# Substitutions in a minibinder for the ribonuclease P protein

The target is the ribonuclease P protein component from Acidobacteriota.

Target sequence: MSGQALPAAERIRRRSDFERVYGKGARARGRFMTLVVLPNGGKVSRLGIAATRKLGSAVERNRAKRLAREVFRRQKVTTSLDVVLIPRREMLDASFPSVEADYRAALERGGRHQPAPPPIGGDGHRRPGRAQGI

Starting binder sequence: HESEAEIQRDYAMAMIMMKAAIKNLVEKNGEKLAPEIEELKRMFAEFKEGPTDELMDKTLERIDEVFALQ

Backbone model:
Amino acid sequence: MSGQALPAAERIRRRSDFERVYGKGARARGRFMTLVVLPNGGKVSRLGIAATRKLGSAVERNRAKRLAREVFRRQKVTTSLDVVLIPRREMLDASFPSVEADYRAALERGGRHQPAPPPIGGDGHRRPGRAQGI
Amino acid sequence: HESEAEIQRDYAMAMIMMKAAIKNLVEKNGEKLAPEIEELKRMFAEFKEGPTDELMDKTLERIDEVFALQ
């Protein structure tokens, strides 16, 4: 089982950081999420998740948060970014590869990051024997 | 399952994000998108008067739509 939460250093938790990213960041709407992305000038990228009640129950919102953390962890980039991810309800019914592809595409459309890395991020770098559906 | 304190913290966060987004739109598109920004200000004021999940979701969704018009 994946039991890995993001380290505290990789999480956006302060109201002022959400305010800065949300107000200054580049917005990119995807099929399963909206991203707001802002270079942070630091050493690590960070994720904040804005799961609304439109998503459903607390269980569904927690599932969306877990998916968001996993896609963030896998799609590492060299430019350190603060990313606010706003899940859409459709994310809950999508395959994980589709969510990964949507995240990567939205991140590239957000405009201020390195060219996309190889399709698989920090863990799972292995080529599984077929092309990723990114 | 959420406590009242947790819910009020979520609404406070949403207010901060709405304010920041509207300020960004005013600074970058204040004349071009004036009707849309006025609509957002009314929605934000309504949310401040009586926060609800429905108003939070509608206002944040509308903000996203208005940003897409840029």

Every structure and every verdict on binding here is predicted by computation, and none is measured.

## Round 1: D53→Q

The starting binder is the first reference for comparison, and its D53, in helix 3, forms a salt bridge with target R53. What happens with glutamine there?

The variant ranks about level, so D53 stays. Q53 hydrogen-bonds to R53 and rests against it, while a shifted pose adds contacts with target Y22 and G25. These may make up for the missing charge pair.

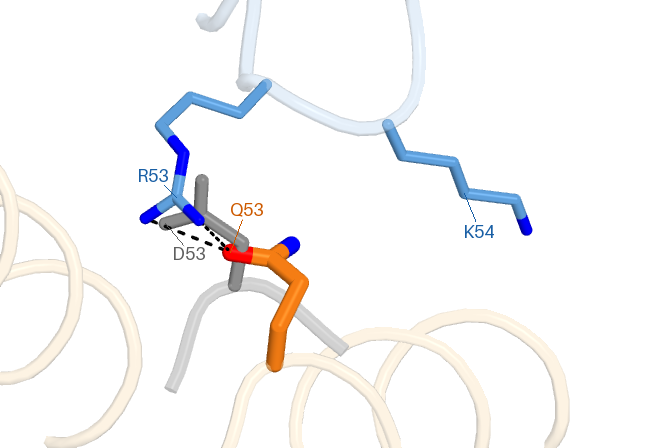
D53→Q, with the old side chain in gray, the new one in orange, and target R53 and K54 in blue. Only one of the repeated predictions is pictured each time, with dashes for its possible hydrogen bonds; only those that persist from model to model count as bonds in the text.

## Round 2: N24→I

Binder N24, in helix 1, hydrogen-bonds to the backbone of target G23. How does isoleucine compare?

It ranks lower, and N24 is kept. The model cannot place this variant with confidence, so its contacts are unknown. A plausible cause is that isoleucine's side chain cannot form hydrogen bonds.

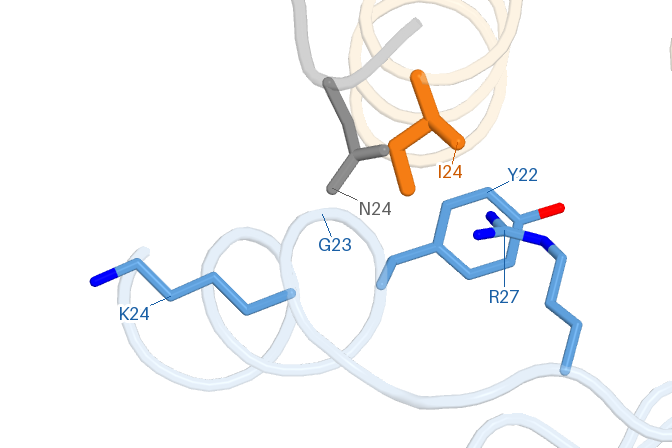
N24→I, with target Y22, G23, K24 and R27.

## Round 3: E61→Q

In helix 3, binder E61 pairs with the opposite charge of target R29. What does a neutral glutamine do?

Predicted binding is essentially unchanged, and the reference stands. Q61 has no lasting contact with the target, but the pose moves and binder E2 and D10 meet target R53. The bridge to R29 appears dispensable.

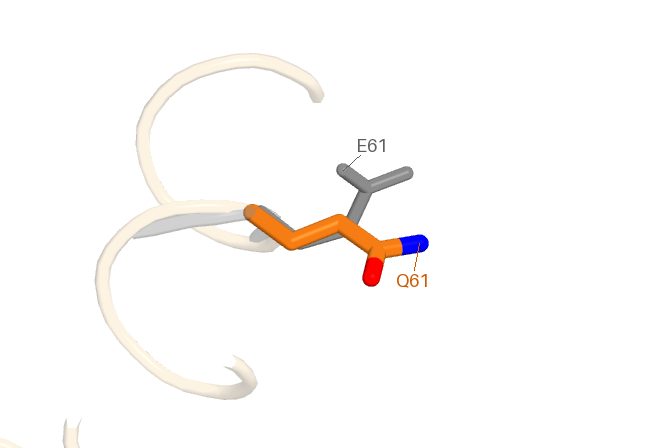
E61→Q, with the old binder superimposed on the new pose.

## Round 4: A20→G

Binder A20, in helix 1, sits against target E19. What follows when glycine removes its methyl group?

The design ranks far higher and becomes the reference. G20 only grazes target E19, Y22 and G23. In the shifted pose, binder I16 gains target F18 and Y22, and binder D10 meets target R53, although the hydrogen bond to target G23 and the bridge to target R29 disappear. Glycine usually costs helix stability, but here it probably lets the helix settle more snugly against the target.

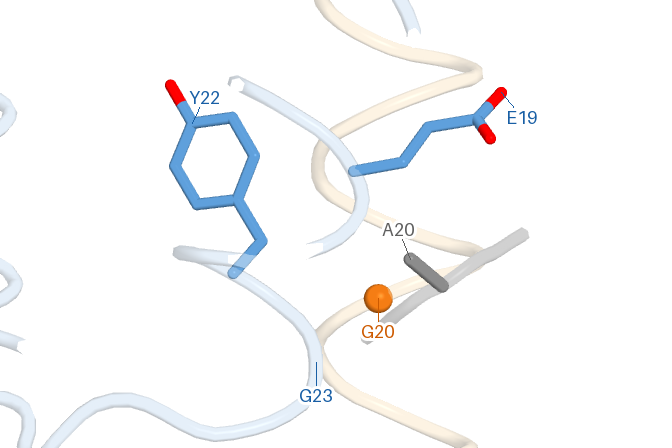
A20→G beside target E19, Y22 and G23.

## Round 5: D57→L

Binder D57, in helix 3, lies against target K54 and forms a salt bridge with it. How does leucine fare?

By the model, this variant is less likely to bind, so D57 remains. L57 still touches K54, and binder D53 picks up a bridge to that lysine. This apparently does not replace a negative charge at position 57.

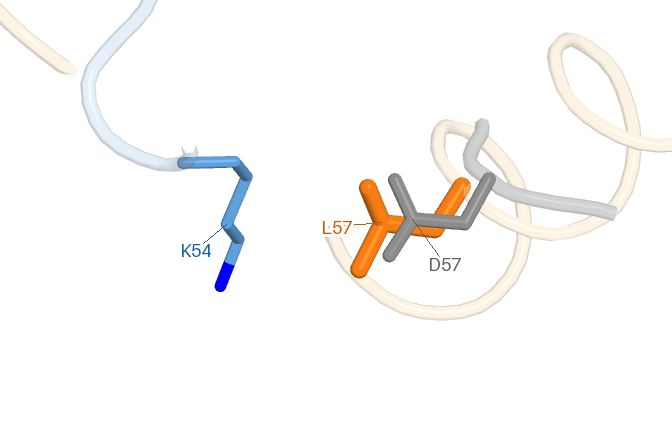
D57→L next to target K54.

## Round 6: D64→I

Farther along helix 3, binder D64 makes a salt bridge with target R27. What if it becomes isoleucine?

The result is a far poorer predicted binder and is set aside. No reliable pose emerges. Isoleucine cannot balance the arginine's charge, which suggests that this pairing helps hold helix 3 on the target.

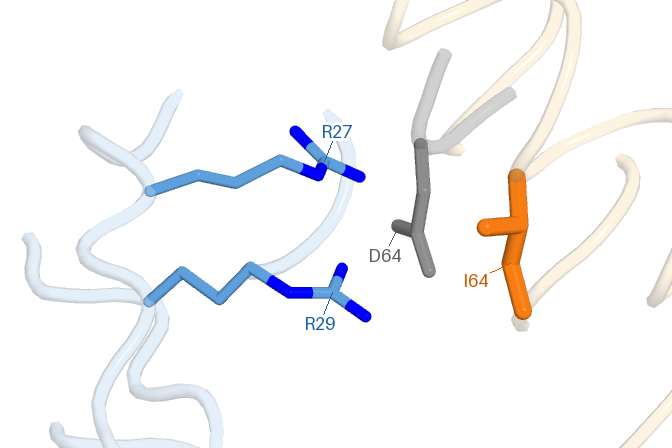
D64→I, with target R27 and R29.

## Round 7: I16→M

Binder I16, in helix 1, nestles among target R15, F18, E19 and Y22. How does the design rank with methionine?

It ranks far lower, and I16 stays. M16 keeps R15 and E19 but leaves both aromatic rings. Binder D10 also loses its contact with target T52 and its bond to the target R53 backbone. Despite new contacts elsewhere, the flexible chain seems to fit this patch less well than isoleucine.

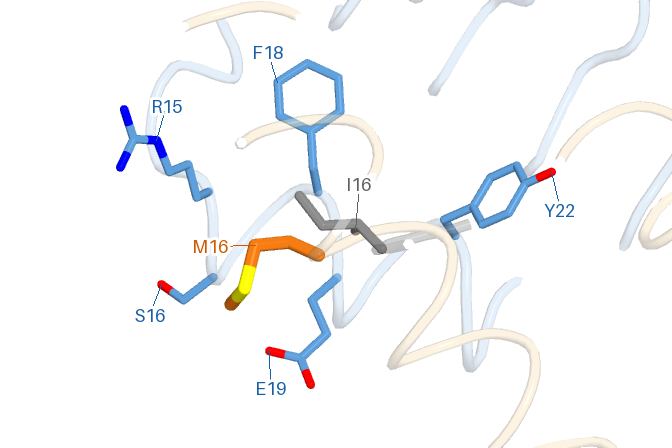
I16→M among target R15, S16, F18, E19 and Y22.

## Round 8: N24→D

In the current reference, binder N24 hydrogen-bonds to the backbone of target Y22 and G25 and touches G23. What does the similarly shaped aspartate do?

It makes a poorer predicted binder and is not kept. D24 touches target G23 and forms a salt bridge with target K24, but the backbone bonds are gone. Asparagine can donate hydrogen bonds to backbone carbonyls and charged aspartate cannot, which probably explains the difference.

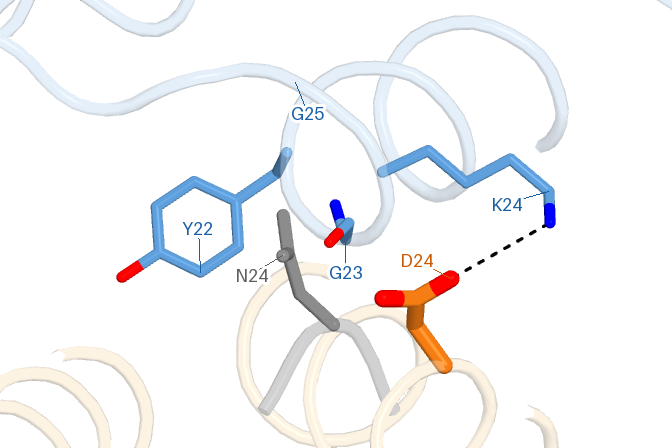
N24→D alongside target Y22, G23, K24 and G25.

## Round 9: I7→T

Early in helix 1, binder I7 leans on target R53. What is the effect of threonine?

The model finds the variant far less likely to bind, so I7 is retained. T7 hydrogen-bonds to R53, but binder D10 loses target T52 and the R53 backbone, and binder I16 loses target Y22. A larger, nonpolar side chain may be needed to support the arginine and keep the helix aligned.

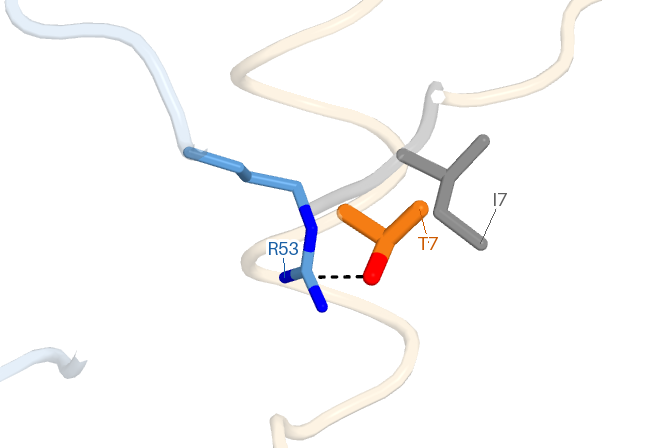
I7→T beside target R53.

## Round 10: M17→V

Binder M17, in helix 1, contacts target Y22 and I86. Where does valine leave the design?

It ranks lower than the reference, which is unchanged. V17 touches Y22 but no longer I86, and binder I16 also parts from Y22. Valine is probably too short to span this site.

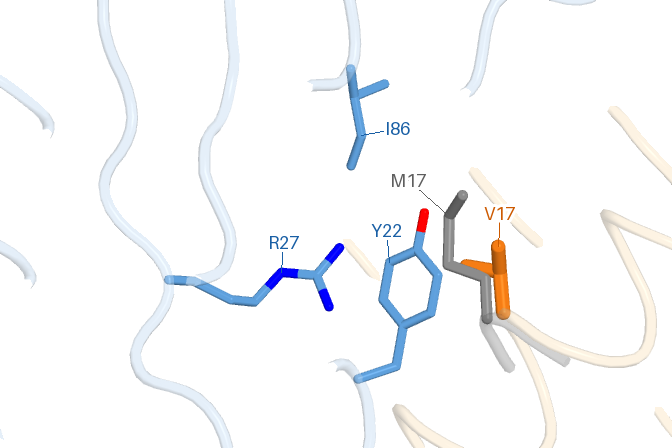
M17→V, with target Y22, R27 and I86.

## Round 11: I7→L

What if binder I7, which rests against target R53, is exchanged for its isomer leucine?

The two designs rank about the same, and I7 stays. L7 makes the same contact with R53. Taken with the threonine result, this suggests that nonpolar bulk matters more here than the exact branching.

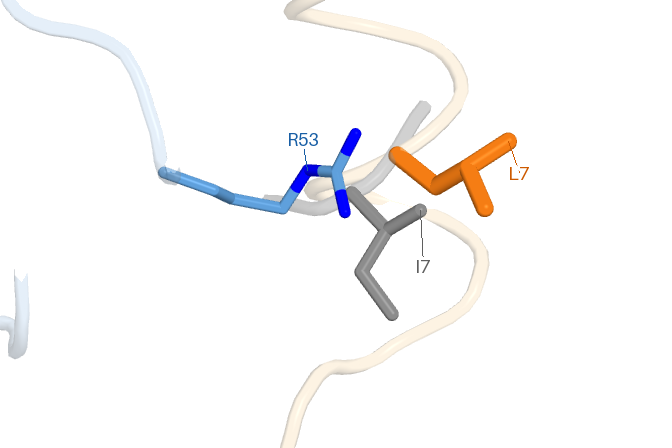
I7→L next to target R53.

## Round 12: F67→L

Near the end of helix 3, binder F67 lies against target R27. How does leucine do in its place?

It gives a much poorer predicted binder, so F67 remains. L67 still touches R27, but binder N24 loses its bonds to the backbone of target Y22 and G25. A flat aromatic ring suits arginine's planar, charged tip and may steady this whole end of the interface.

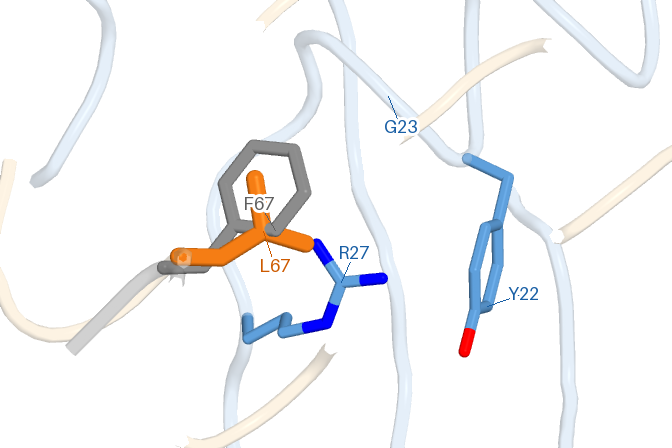
F67→L near target Y22, G23 and R27, with the old binder overlaid on the new pose.

## Round 13: D10→N

Binder D10, in helix 1, touches target T52 and R53, forming both a backbone hydrogen bond and a salt bridge with R53. What happens with asparagine?

The variant ranks far lower and is dropped. N10 only brushes target A51, R53 and R61. Because the substitution hardly alters size, the carboxylate's charge and its ability to accept hydrogen bonds are likely what anchor this position.

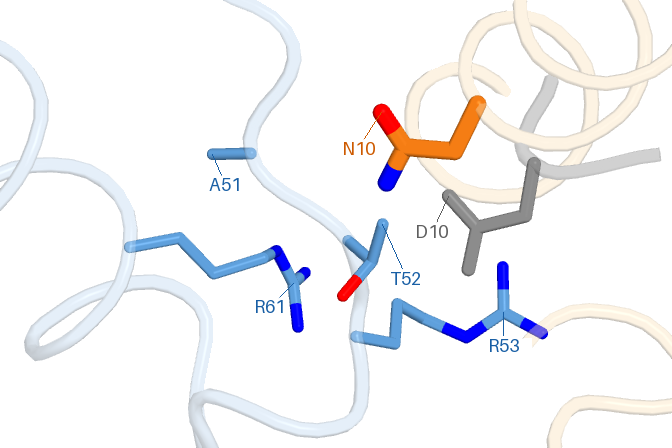
D10→N amid target A51, T52, R53 and R61.

## Round 14: I16→V

Binder I16 touches target R15, F18, E19 and Y22. What comes of shortening it by one carbon, to valine?

Binding becomes far less likely, by the model, and the reference holds. V16 keeps R15, F18 and E19 but misses Y22, while binder N24 gains a bond to the target G23 backbone. Methionine also misses Y22, so isoleucine's particular shape and reach appear important.

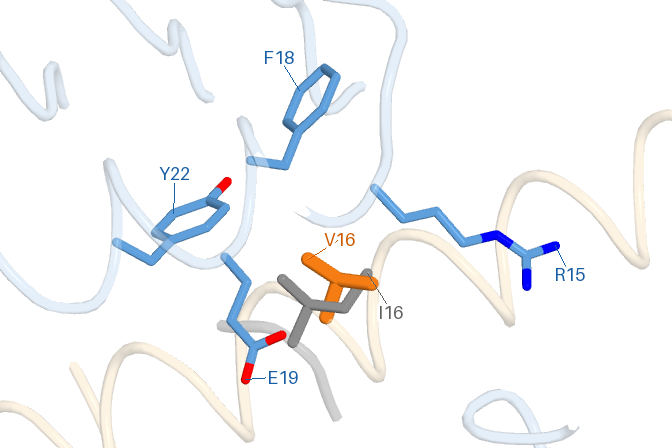
I16→V, with target R15, F18, E19 and Y22.

## Round 15: N24→E

Binder N24 bonds to the backbone of target Y22 and G25 and lies beside G23. How does glutamate compare?

This design ranks far lower, leaving N24 in place. E24 forms a salt bridge with target R27 and gives up the backbone bonds. As with aspartate, a new charge pair seems a poor trade for a hydrogen-bond donor.

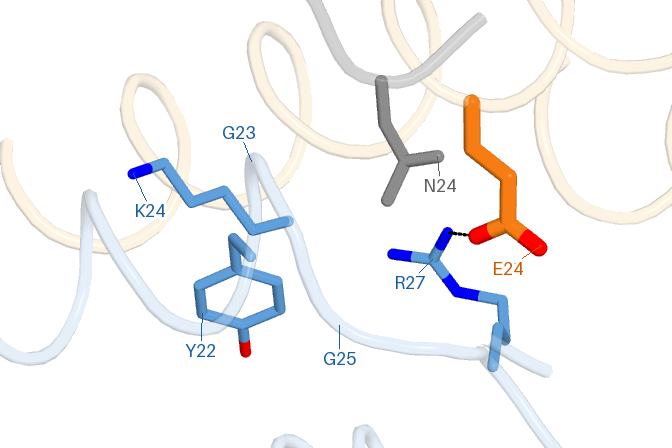
N24→E near target Y22, G23, K24, G25 and R27.

## Round 16: D57→P

What does proline do in place of binder D57, the salt-bridge partner of target K54?

The variant is a poorer predicted binder and is not carried forward. P57 touches K54 without pairing with its charge. Proline may also strain helix 3, but the missing negative charge is the explanation that fits leucine as well.

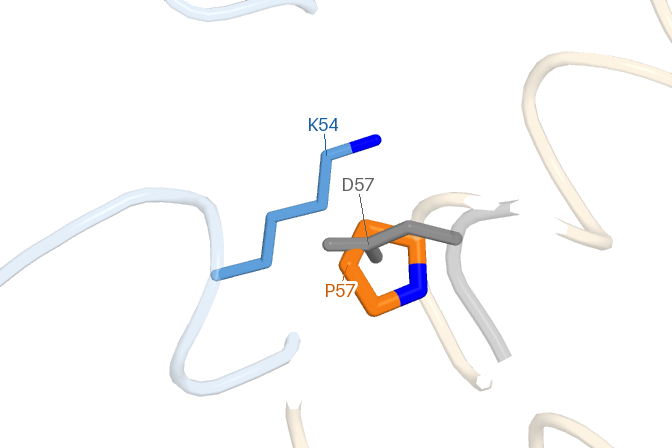
D57→P beside target K54.

## Round 17: M17→F

Binder M17 reaches target Y22 and I86. What is the result with phenylalanine?

The design ranks higher and takes over as the reference. F17 keeps both partners. Elsewhere, binder N24 adds a bond to the target G23 backbone, and binder M13 loses target F18. The ring plausibly covers the tyrosine and isoleucine more fully than methionine does.

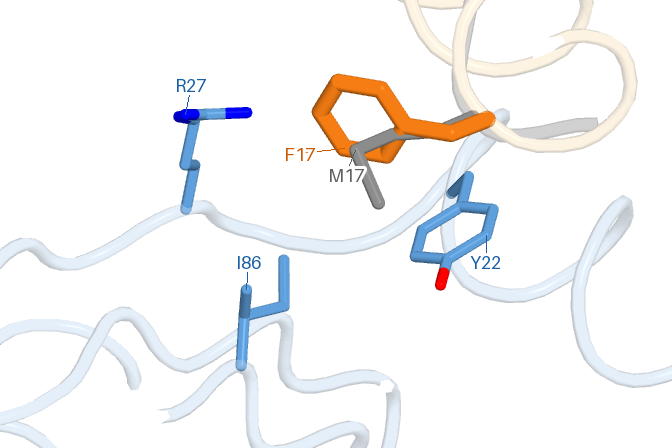
M17→F, with target Y22, R27 and I86.

## Round 18: F17→R

Binder F17 now lies against target Y22 and I86. How does arginine fare there?

It makes a better predicted binder, and R17 joins G20 in the reference. R17 touches the same residues, and binder M13 regains target F18. Binder E2 loses a bridge to target R53, and the bond to target G23 goes. With no salt bridge seen for R17, its long chain and flat tip may be what count, though the contacts do not clearly explain its edge over phenylalanine.

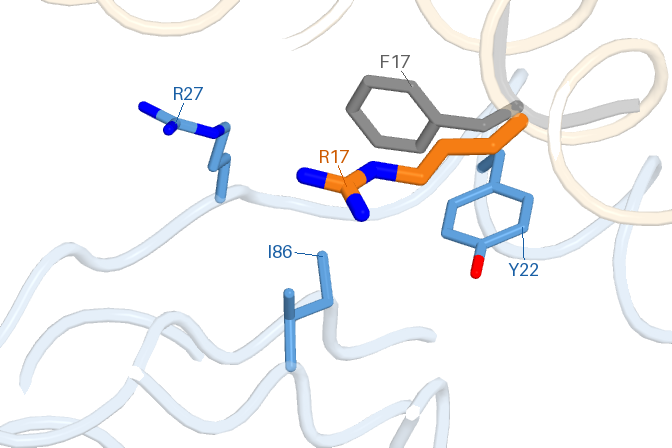
F17→R near target Y22, R27 and I86.

## Round 19: M13→I

Binder M13, in helix 1, rests on target F18. What changes with isoleucine?

The variant ranks lower, so M13 stays. I13 loses F18 and only skims target T52. The shorter, branched side chain probably cannot reach the ring, although round 17 shows that a design can rank higher without that contact.

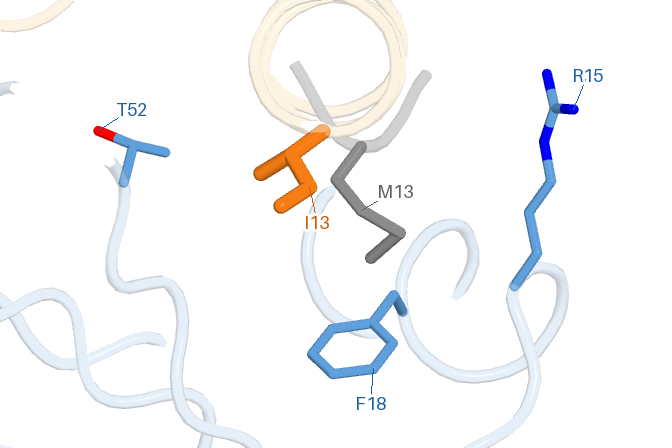
M13→I, with target R15, F18 and T52.

## The design with A20→G and M17→R

The best design overall is the one from round 18. It carries G20 and R17, ranks far higher than the start, and has a confidently predicted interface.

Its sequence: HESEAEIQRDYAMAMIRMKGAIKNLVEKNGEKLAPEIEELKRMFAEFKEGPTDELMDKTLERIDEVFALQ

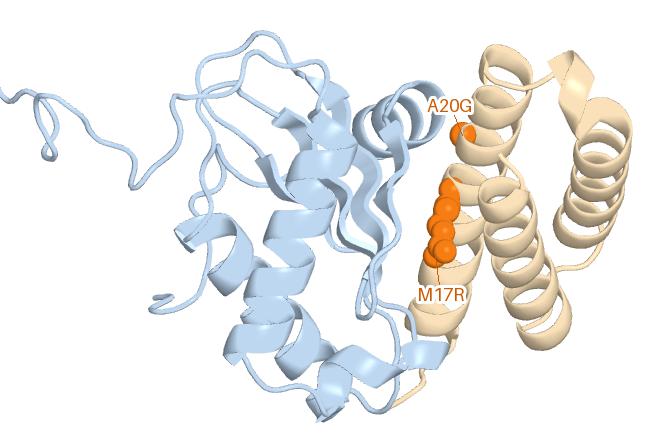
The whole complex, with the target in pale blue, the binder in pale orange, and the side chains that differ from the start as orange spheres.

## What does this target want from a binder?

The predictions favor a helix lying close against target F18, E19 and Y22. On the binder, that means glycine at 20, isoleucine at 16 and methionine at 13. Position 17 does best with a large side chain that spans target Y22 and I86, with arginine ahead of phenylalanine. Asparagine is preferred at 24, where it bonds to the target backbone.

Around this core, the predictions favor meeting the target's basic residues with both charge and nonpolar surface. Target R53 takes binder D10 together with isoleucine or leucine at 7, target R27 takes binder D64 and the aromatic F67, and target K54 takes binder D57. The charges at binder 53 and 61 appear optional, at least in the starting design.

By the model, the substitutions to avoid are those that remove the acids at binder 10, 57 or 64, shorten the side chains at 13, 16 or 17, put threonine at 7 or methionine at 16, or take the ring from 67. Acidic or nonpolar replacements at 24 also rank lower, even when they bring a new salt bridge.